# A nanobody against a YchJ-like NTF2-like domain

The starting design is a nanobody modelled on a YchJ-like middle NTF2-like domain-containing protein from Gammaproteobacteria.

Target: MLCFCKSGESFSNCCEALLSGKTQADTCEQLMRSRYSAFAVGNAAYLLTTSSTNLAKTLTEQELIETCDTFSFVHLDVLNHQQDTVEFIAHLLLGDQHHQIHERSHFIKQSGNWKYDTGQLSDTPIIKLSRNDACPCQSGKKFKKCHSV

Starting binder: QVQLQQSGGGLVQAGGSLRLSCAASGRNFILSRIGWFRQAPGKEREFVGGIFWASGRATYADSVRGRFTISRDDAKATVYLQMNSLKPEDTAVYYCATPEGFAPGVRGVNPDIWGQGTQVTVSS

Folding the sequences together gives this model.
């Protein structure tokens, strides 16, 4: 299967290797994509361990589980990346509402490993989907034939 | 620019009630948690409770559970802290706060964005 992060690679050759701990992220973009995949599959433990020490003190695994359970993560667009930043739009569904995370994320290395540290969210619209709208997952299917509940 | 504007507060006798408000602006907050914190004179700031906007589900510190209720009004982009059965020990400056990025937690923490603070004084 293709990776949830929309890299175009197979899941087993992309984010699965990072989620399982078989490999470590070489770039902050790879870490960001793996964290998106973790949200998509509900892997809250991975999200906690890939947070910086200061950020992890602000979180509980239960809060992360709640976020993963509340939204369906259906698409990712990486807009820009630099050595320690990634700008992306993640597309989320809550019932028939299309939400977006548009964030410029900052990453740091701790003990040689990339961690998510902080970010700045941009304002984004909430779009109510009709049954015949294109699904935000970009499968080419209508919402009613794809992610409509 | 994300801003949290607080209102409410004041002086009340023990056993009384107050409602604090935290009006949020600068983005939609459906993806965010809003936390309430308090700091009494000479003490460290402590978590009071928080709400996940999307679910409306709130959590509370043990010291206030059963007495305080957090709610939100989507149309006004406002979070409320309803404080009942107030005790002198609840006297503090109360703050609402939220992270700037997509960081879904506010428990036990230093969020990035803070309201200006609201004094609550409970007389015995």
């Amino acid at each position: 299967m293709l990776c949830f992060c929309k890299s175009g690679e197979s899941f087993s050759n992309c984010c699965e290797a990072l989620l399982s701990g078989k490999t470590q992220a070489d770039t902050c973009e790879q870490l960001m994509r793996s964290r998106y995949s973790a949200f998509a599959v509900g892997n809250a433990a991975y999200l906690l361990t890939t947070s910086s020490t200061n950020l992890a003190k602000t979180l509980t695994e239960q809060e992360l589980i709640e976020t993963c359970d509340t939204f369906s993560f259906v698409h990712l667009d990486v807009l820009n990346h630099q050595q320690d930043t990634v700008e992306f739009i993640a597309h989320l569904l809550l019932g028939d509402q299309h939400h977006q995370i548009h964030e410029r994320s900052h990453f740091i290395k701790q003990s040689g490993n990339w961690k998510y540290d902080t970010g700045q969210l941009s304002d984004t619209p909430i779009i109510k989907l009709s049954r015949n709208d294109a699904c935000p997952c970009q499968s080419g299917k209508k919402f009613k034939k794809c992610h409509s509940v | 620019q994300v801003q949290l504007q607080q209102s409410g507060g004041g002086l009340v006798q023990a056993g009384g009630s107050l409602r604090l408000s935290c009006a949020a602006s600068g983005r939609n907050f459906i993806l965010s948690r809003i936390g309430w914190f308090r700091q009494a004179p000479g003490k460290e700031r402590e978590f009071v409770g928080g709400i996940f906007w999307a679910s409306g589900r709130a959590t509370y510190a043990d010291s206030v559970r059963g007495r305080f209720t957090i709610s939100r009004d989507d149309a006004k982009a406002t979070v409320y802290l309803q404080m009942n059965s107030l005790k002198p020990e609840d006297t503090a400056v109360y703050y609402c706060a939220t992270p700037e990025g997509f960081a879904p937690g506010v428990r036990g923490v230093n969020p990035d964005i803070w309201g200006q603070g609201t004094q609550v004084t409970v007389s015995s």

Numbering is sequential along each chain, without an antibody scheme. Binder CDR1 lies along the target's D123–I126 loop, while R33 and R57 form salt bridges with E66 on a target helix. In CDR3, F102 nestles among target F39, T67, I101 and L121, and G101 shares a backbone hydrogen bond with target G119.

All structures and binding changes here are computed predictions, not measurements.

## CDR1 and CDR3

With N to S at position 28 and I to S at 30, the binder is predicted to match the parent sequence. S28 keeps the backbone hydrogen bond to target D123 but releases target T124 and I126, and S30 leaves target H99. These contacts seem dispensable, but the mutations are not kept.

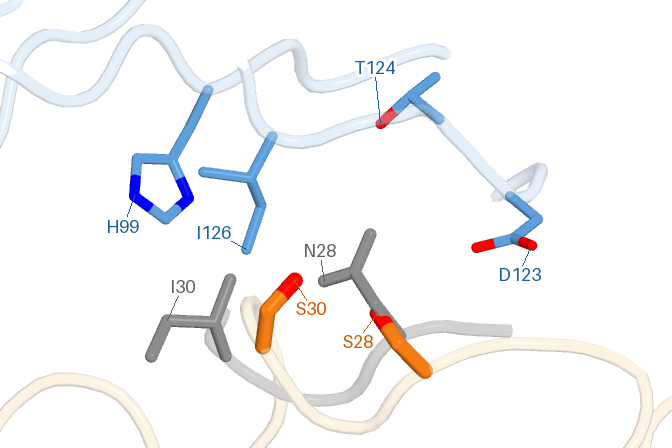
Binder N28S and I30S near target H99, D123 and I126, with old side chains gray, new ones orange and target residues blue. The close-ups each come from a single predicted structure, whose polar contacts are dashed; only those that persist from model to model count as bonds in the text.

For N to D at 28 with F to Y at 102, the predicted effect is strongly unfavorable. D28 trades target D123 and T124 for a hydrogen bond to target H99. Y102 shifts from target T67, I101 and L121 toward F88 and Y116. Its hydroxyl may suit the original, largely hydrophobic pocket poorly, though D28 could also be responsible.

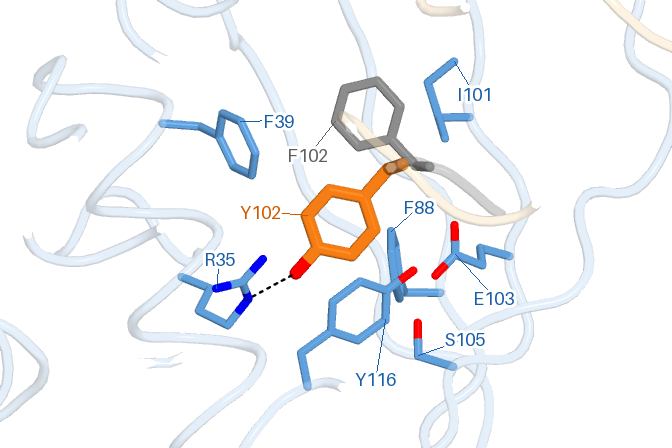
Binder F102Y with target F39, F88, I101 and Y116.

Between the parent sequence and a variant with R to N at 33 and G to A at 105, the better predicted binder is the parent. The short, neutral N33 loses arginine's salt bridge to target E66 and hydrogen bonds to target E63 and T67. A105's new contact with target E63 apparently cannot compensate.

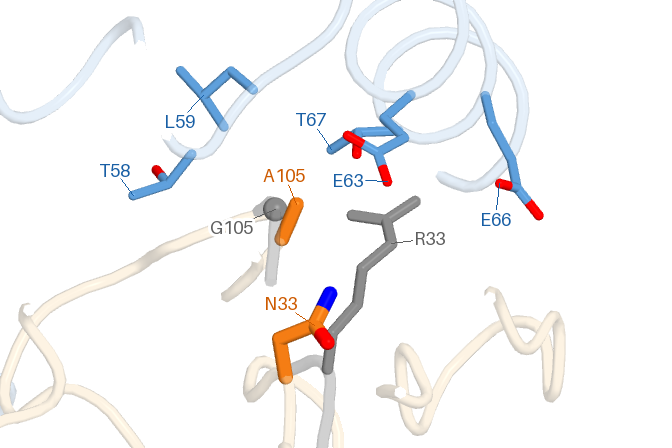
Binder R33N and G105A near target E63, E66 and T67.

If G to I at 105 and R to K at 107 are made, binding is expected to be poorer. I105 only grazes the target, as glycine did. K107 keeps the charge but no longer rests on target T60, and binder R57 loses its salt bridge.

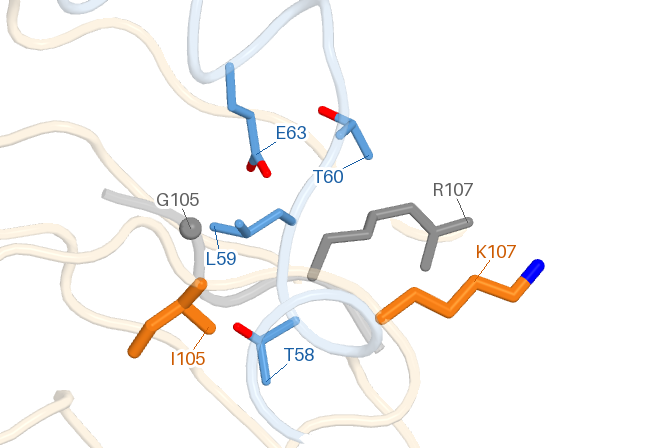
Binder G105I and R107K beside target T58, T60 and E63.

## CDR2 and the flanking loops

In the presence of I to T at 30 and R to Y at 57, modelled binding appears enhanced. T30 stays on target H99 while leaving I126. Y57 replaces the salt bridge with packing against target E63 and E66, suggesting that a broad ring suits this helix face. Binder T59 gains a hydrogen bond to target E63, G105 gains one to target T58, and A103 meets target Y116. This variant becomes the parent sequence.

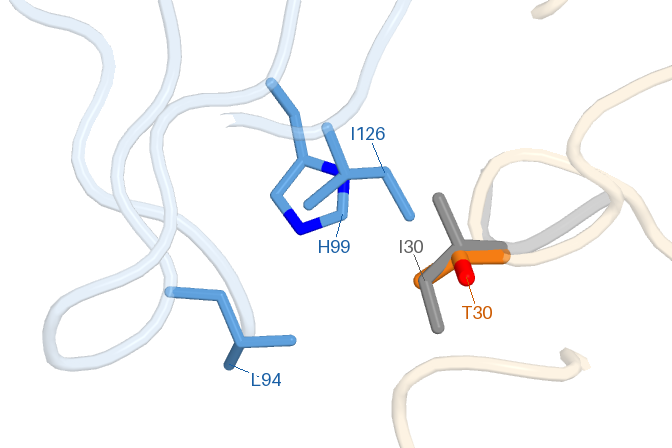
Binder I30T near target L94, H99 and I126.

For N to T at 28, S to V at 55 and G to T at 101, predicted affinity falls far below the parent's. The variant finds no reliable placement, so its contacts cannot be read. G101 lay backbone to backbone with target G119, where a branched side chain might not fit.

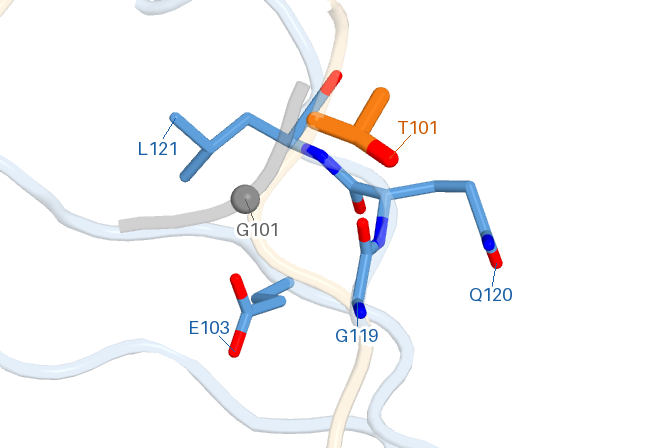
Binder G101T, laid onto the parent's pose, near target G119, Q120 and L121.

With A to V at 54 and R to V at 107, the binder is predicted to underperform the parent by far. V54 still touches target F71. In this parent, R107 lies along target T58–T60, hydrogen-bonds to the T58 backbone and pairs with target E63. Short, uncharged valine gives up nearly all of this, the likelier cause.

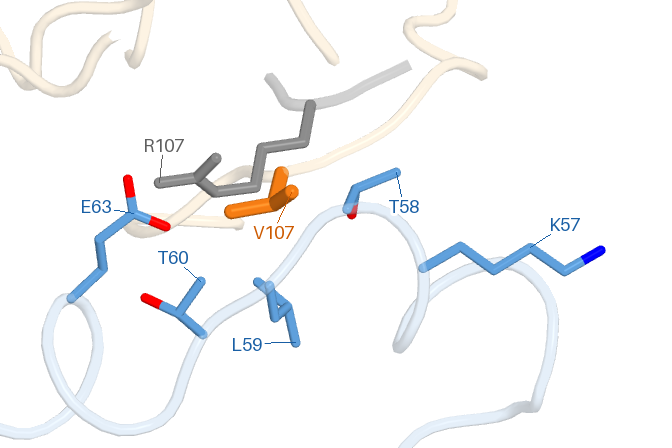
Binder R107V beside target T58, L59, T60 and E63.

For F to Y at 52, G to A at 101 and R to I at 107, the computed verdict is strongly unfavorable. No dependable binding mode emerges. The mutations disturb the ring on target T67, T70 and F71, the glycine beside target G119 and the arginine on target E63, so blame cannot be assigned.

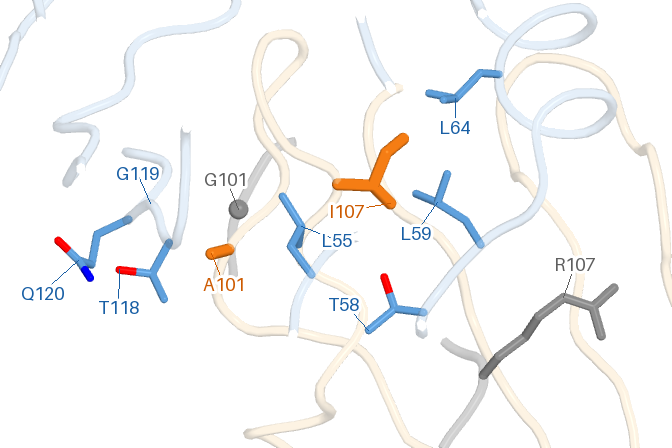
Binder G101A and R107I, laid onto the parent's pose, near target T58, L59 and G119.

Between the parent and a variant with F to Y at 52, G to A at 101 and F to M at 102, predictions favor the parent by a wide margin. Placement is again uncertain, even with R107 intact. M102 removes the ring that sat among target F39, T67, F73 and I101. Every unplaced variant replaces G101, hinting that this position needs glycine's size or flexibility.

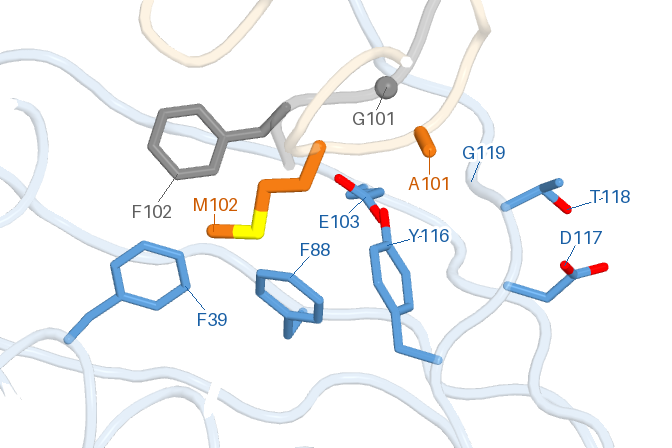
Binder G101A and F102M near target F39, Y116 and G119.

## Around target Y116 and F71

If T to H at 30, A to F at 103 and G to Q at 105 are made, binding is expected to be much poorer. H30 adds hydrogen bonds to target H99 and T124, and F103 extends to target R35, F39 and L64. However, Q105 touches target L55 without glycine's bond to target T58, and binder F52 leaves target T67 and T70. Added bulk may displace the binder.

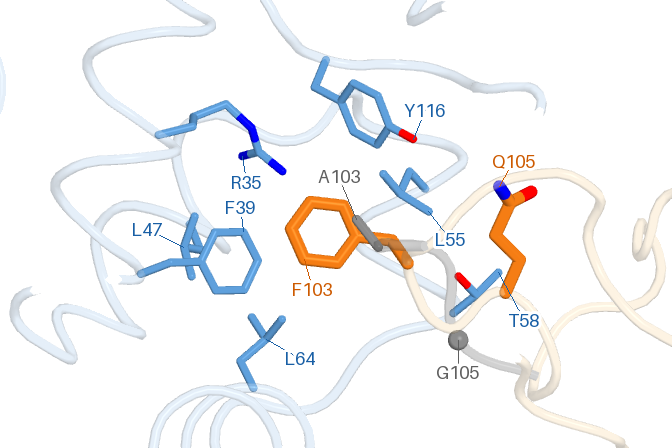
Binder A103F and G105Q near target R35, F39, L55 and Y116.

In the presence of A to T at 103 and G to F at 105, modelled binding appears diminished. T103 gains a hydrogen bond to target R35, and F105 rests on target L59 and E63. Binder positions 105 and 106 both lose their backbone bonds to target T58, which may matter more.

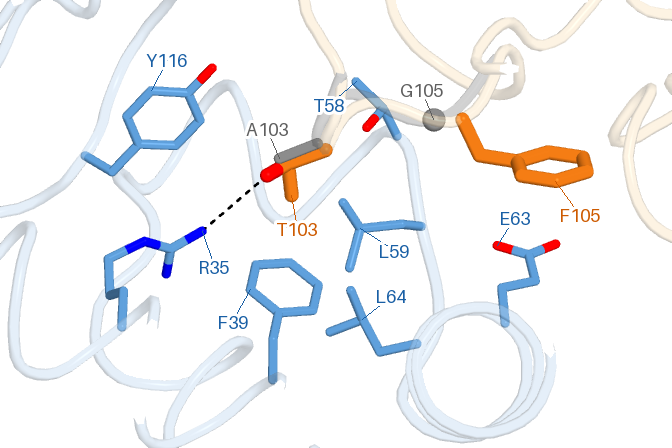
Binder A103T and G105F near target R35, T58, L59 and E63.

For L to T at 31, E to D at 100 and A to G at 103, predicted affinity improves over the parent. T31 retains leucine's contacts with target F71 and I101. The shorter D100 meets target Q120 and adds a hydrogen bond to the target's L121 backbone. G103 makes little contact, perhaps making room for binder P104, which now reaches target Y116. Binder G101 loses its bond to target G119, so that bond seems nonessential. All three mutations enter the parent sequence.

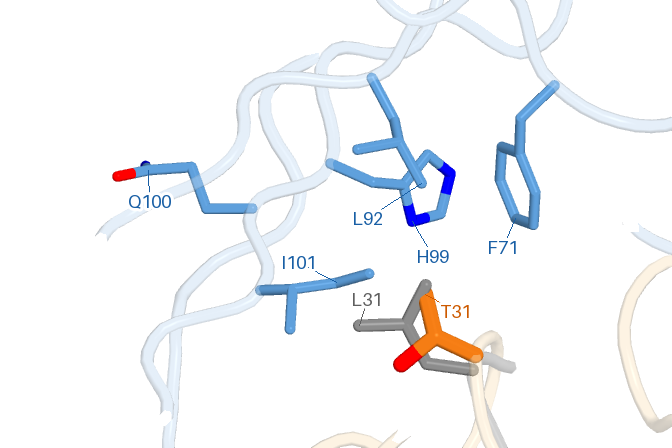
Binder L31T near target F71, H99 and I101.

## Along the target helices

With F to L at 52, S to T at 55 and Y to R at 57, the binder is predicted to underperform the parent. L52 loses target T67 and F71, while T55 stays on target T70. R57 restores the salt bridge to target E66, but it and binder T59 release target E63. This fits the earlier suggestion that tyrosine suits position 57.

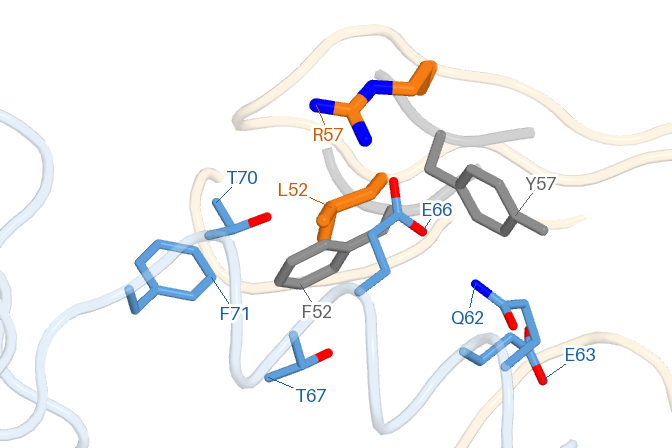
Binder F52L and Y57R near target E63, E66, T67 and F71.

For F to L at 52, P to G at 104 and G to N at 108, the predicted effect is neutral. L52 moves to target E63 and E66, and G104 gives up packing on target L55 and Y116. N108's contact with target T58 and a salt bridge from binder R33 to target E63 may compensate. The parent is retained.

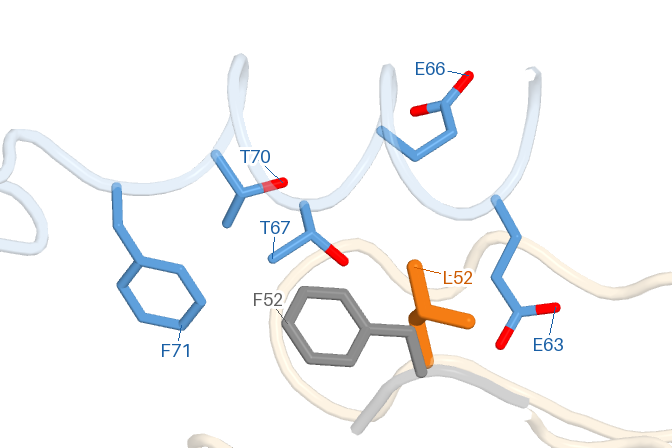
Binder F52L beside target E63, E66, T70 and F71.

Between the parent and a variant with G to E at 103 and G to N at 105, the parent is by far the better predicted binder. Binder E103 forms a salt bridge with target R35, but N105 loses the bond to target T58, and binder D100 loses one to target L121. Once more, larger residues here may distort the loop.

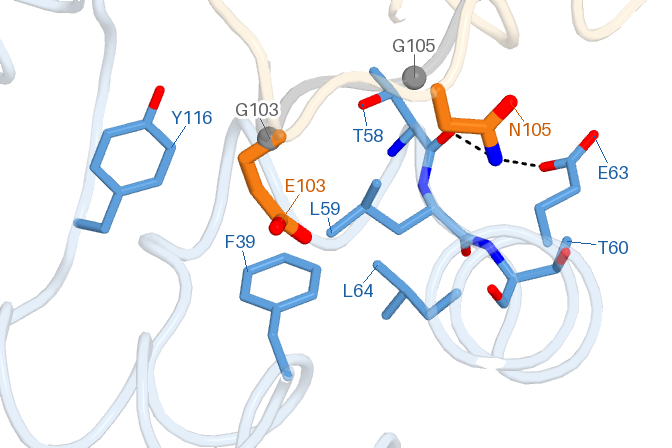
Binder G103E and G105N near target T58, L59 and Y116.

## The whole interface

The best design carries T30, T31, Y57, D100 and G103. Its modelled interface is confident, and it is predicted to bind far better than the start.

Final binder: QVQLQQSGGGLVQAGGSLRLSCAASGRNFTTSRIGWFRQAPGKEREFVGGIFWASGYATYADSVRGRFTISRDDAKATVYLQMNSLKPEDTAVYYCATPDGFGPGVRGVNPDIWGQGTQVTVSS

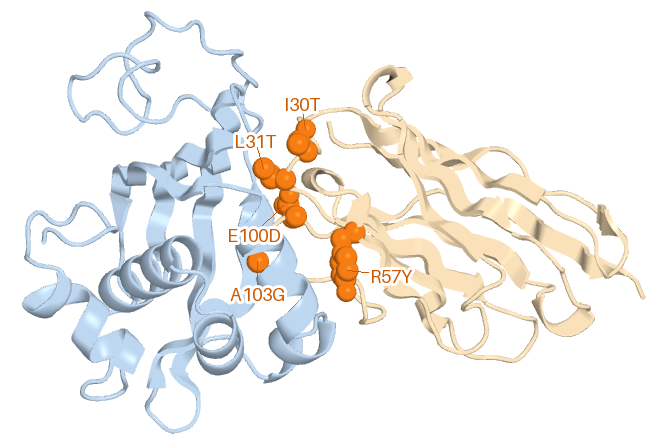
The final complex, with the target pale blue, the binder pale orange and side chains that differ from the start as orange spheres.

Since mutations always came in groups, preferences at single positions remain inferences. The predictions favor phenylalanine at 102 in the pocket of target F39, T67, F73 and I101, with aspartate at 100 reaching the target's L121 backbone. Along the target helices, they favor tyrosine at 57 across E63 and E66, arginine at 33 bonding to T67, and a long, positive arginine at 107 spanning T58 to E63. Position 52 does well with phenylalanine, though leucine can be tolerated, and small threonines suffice at 30 and 31.

The predictions argue against enlarging the glycines at 101, 103 and 105, even for a new contact or salt bridge. This target appears to prefer a compact CDR3 whose backbone can lie close to its T58 and L121.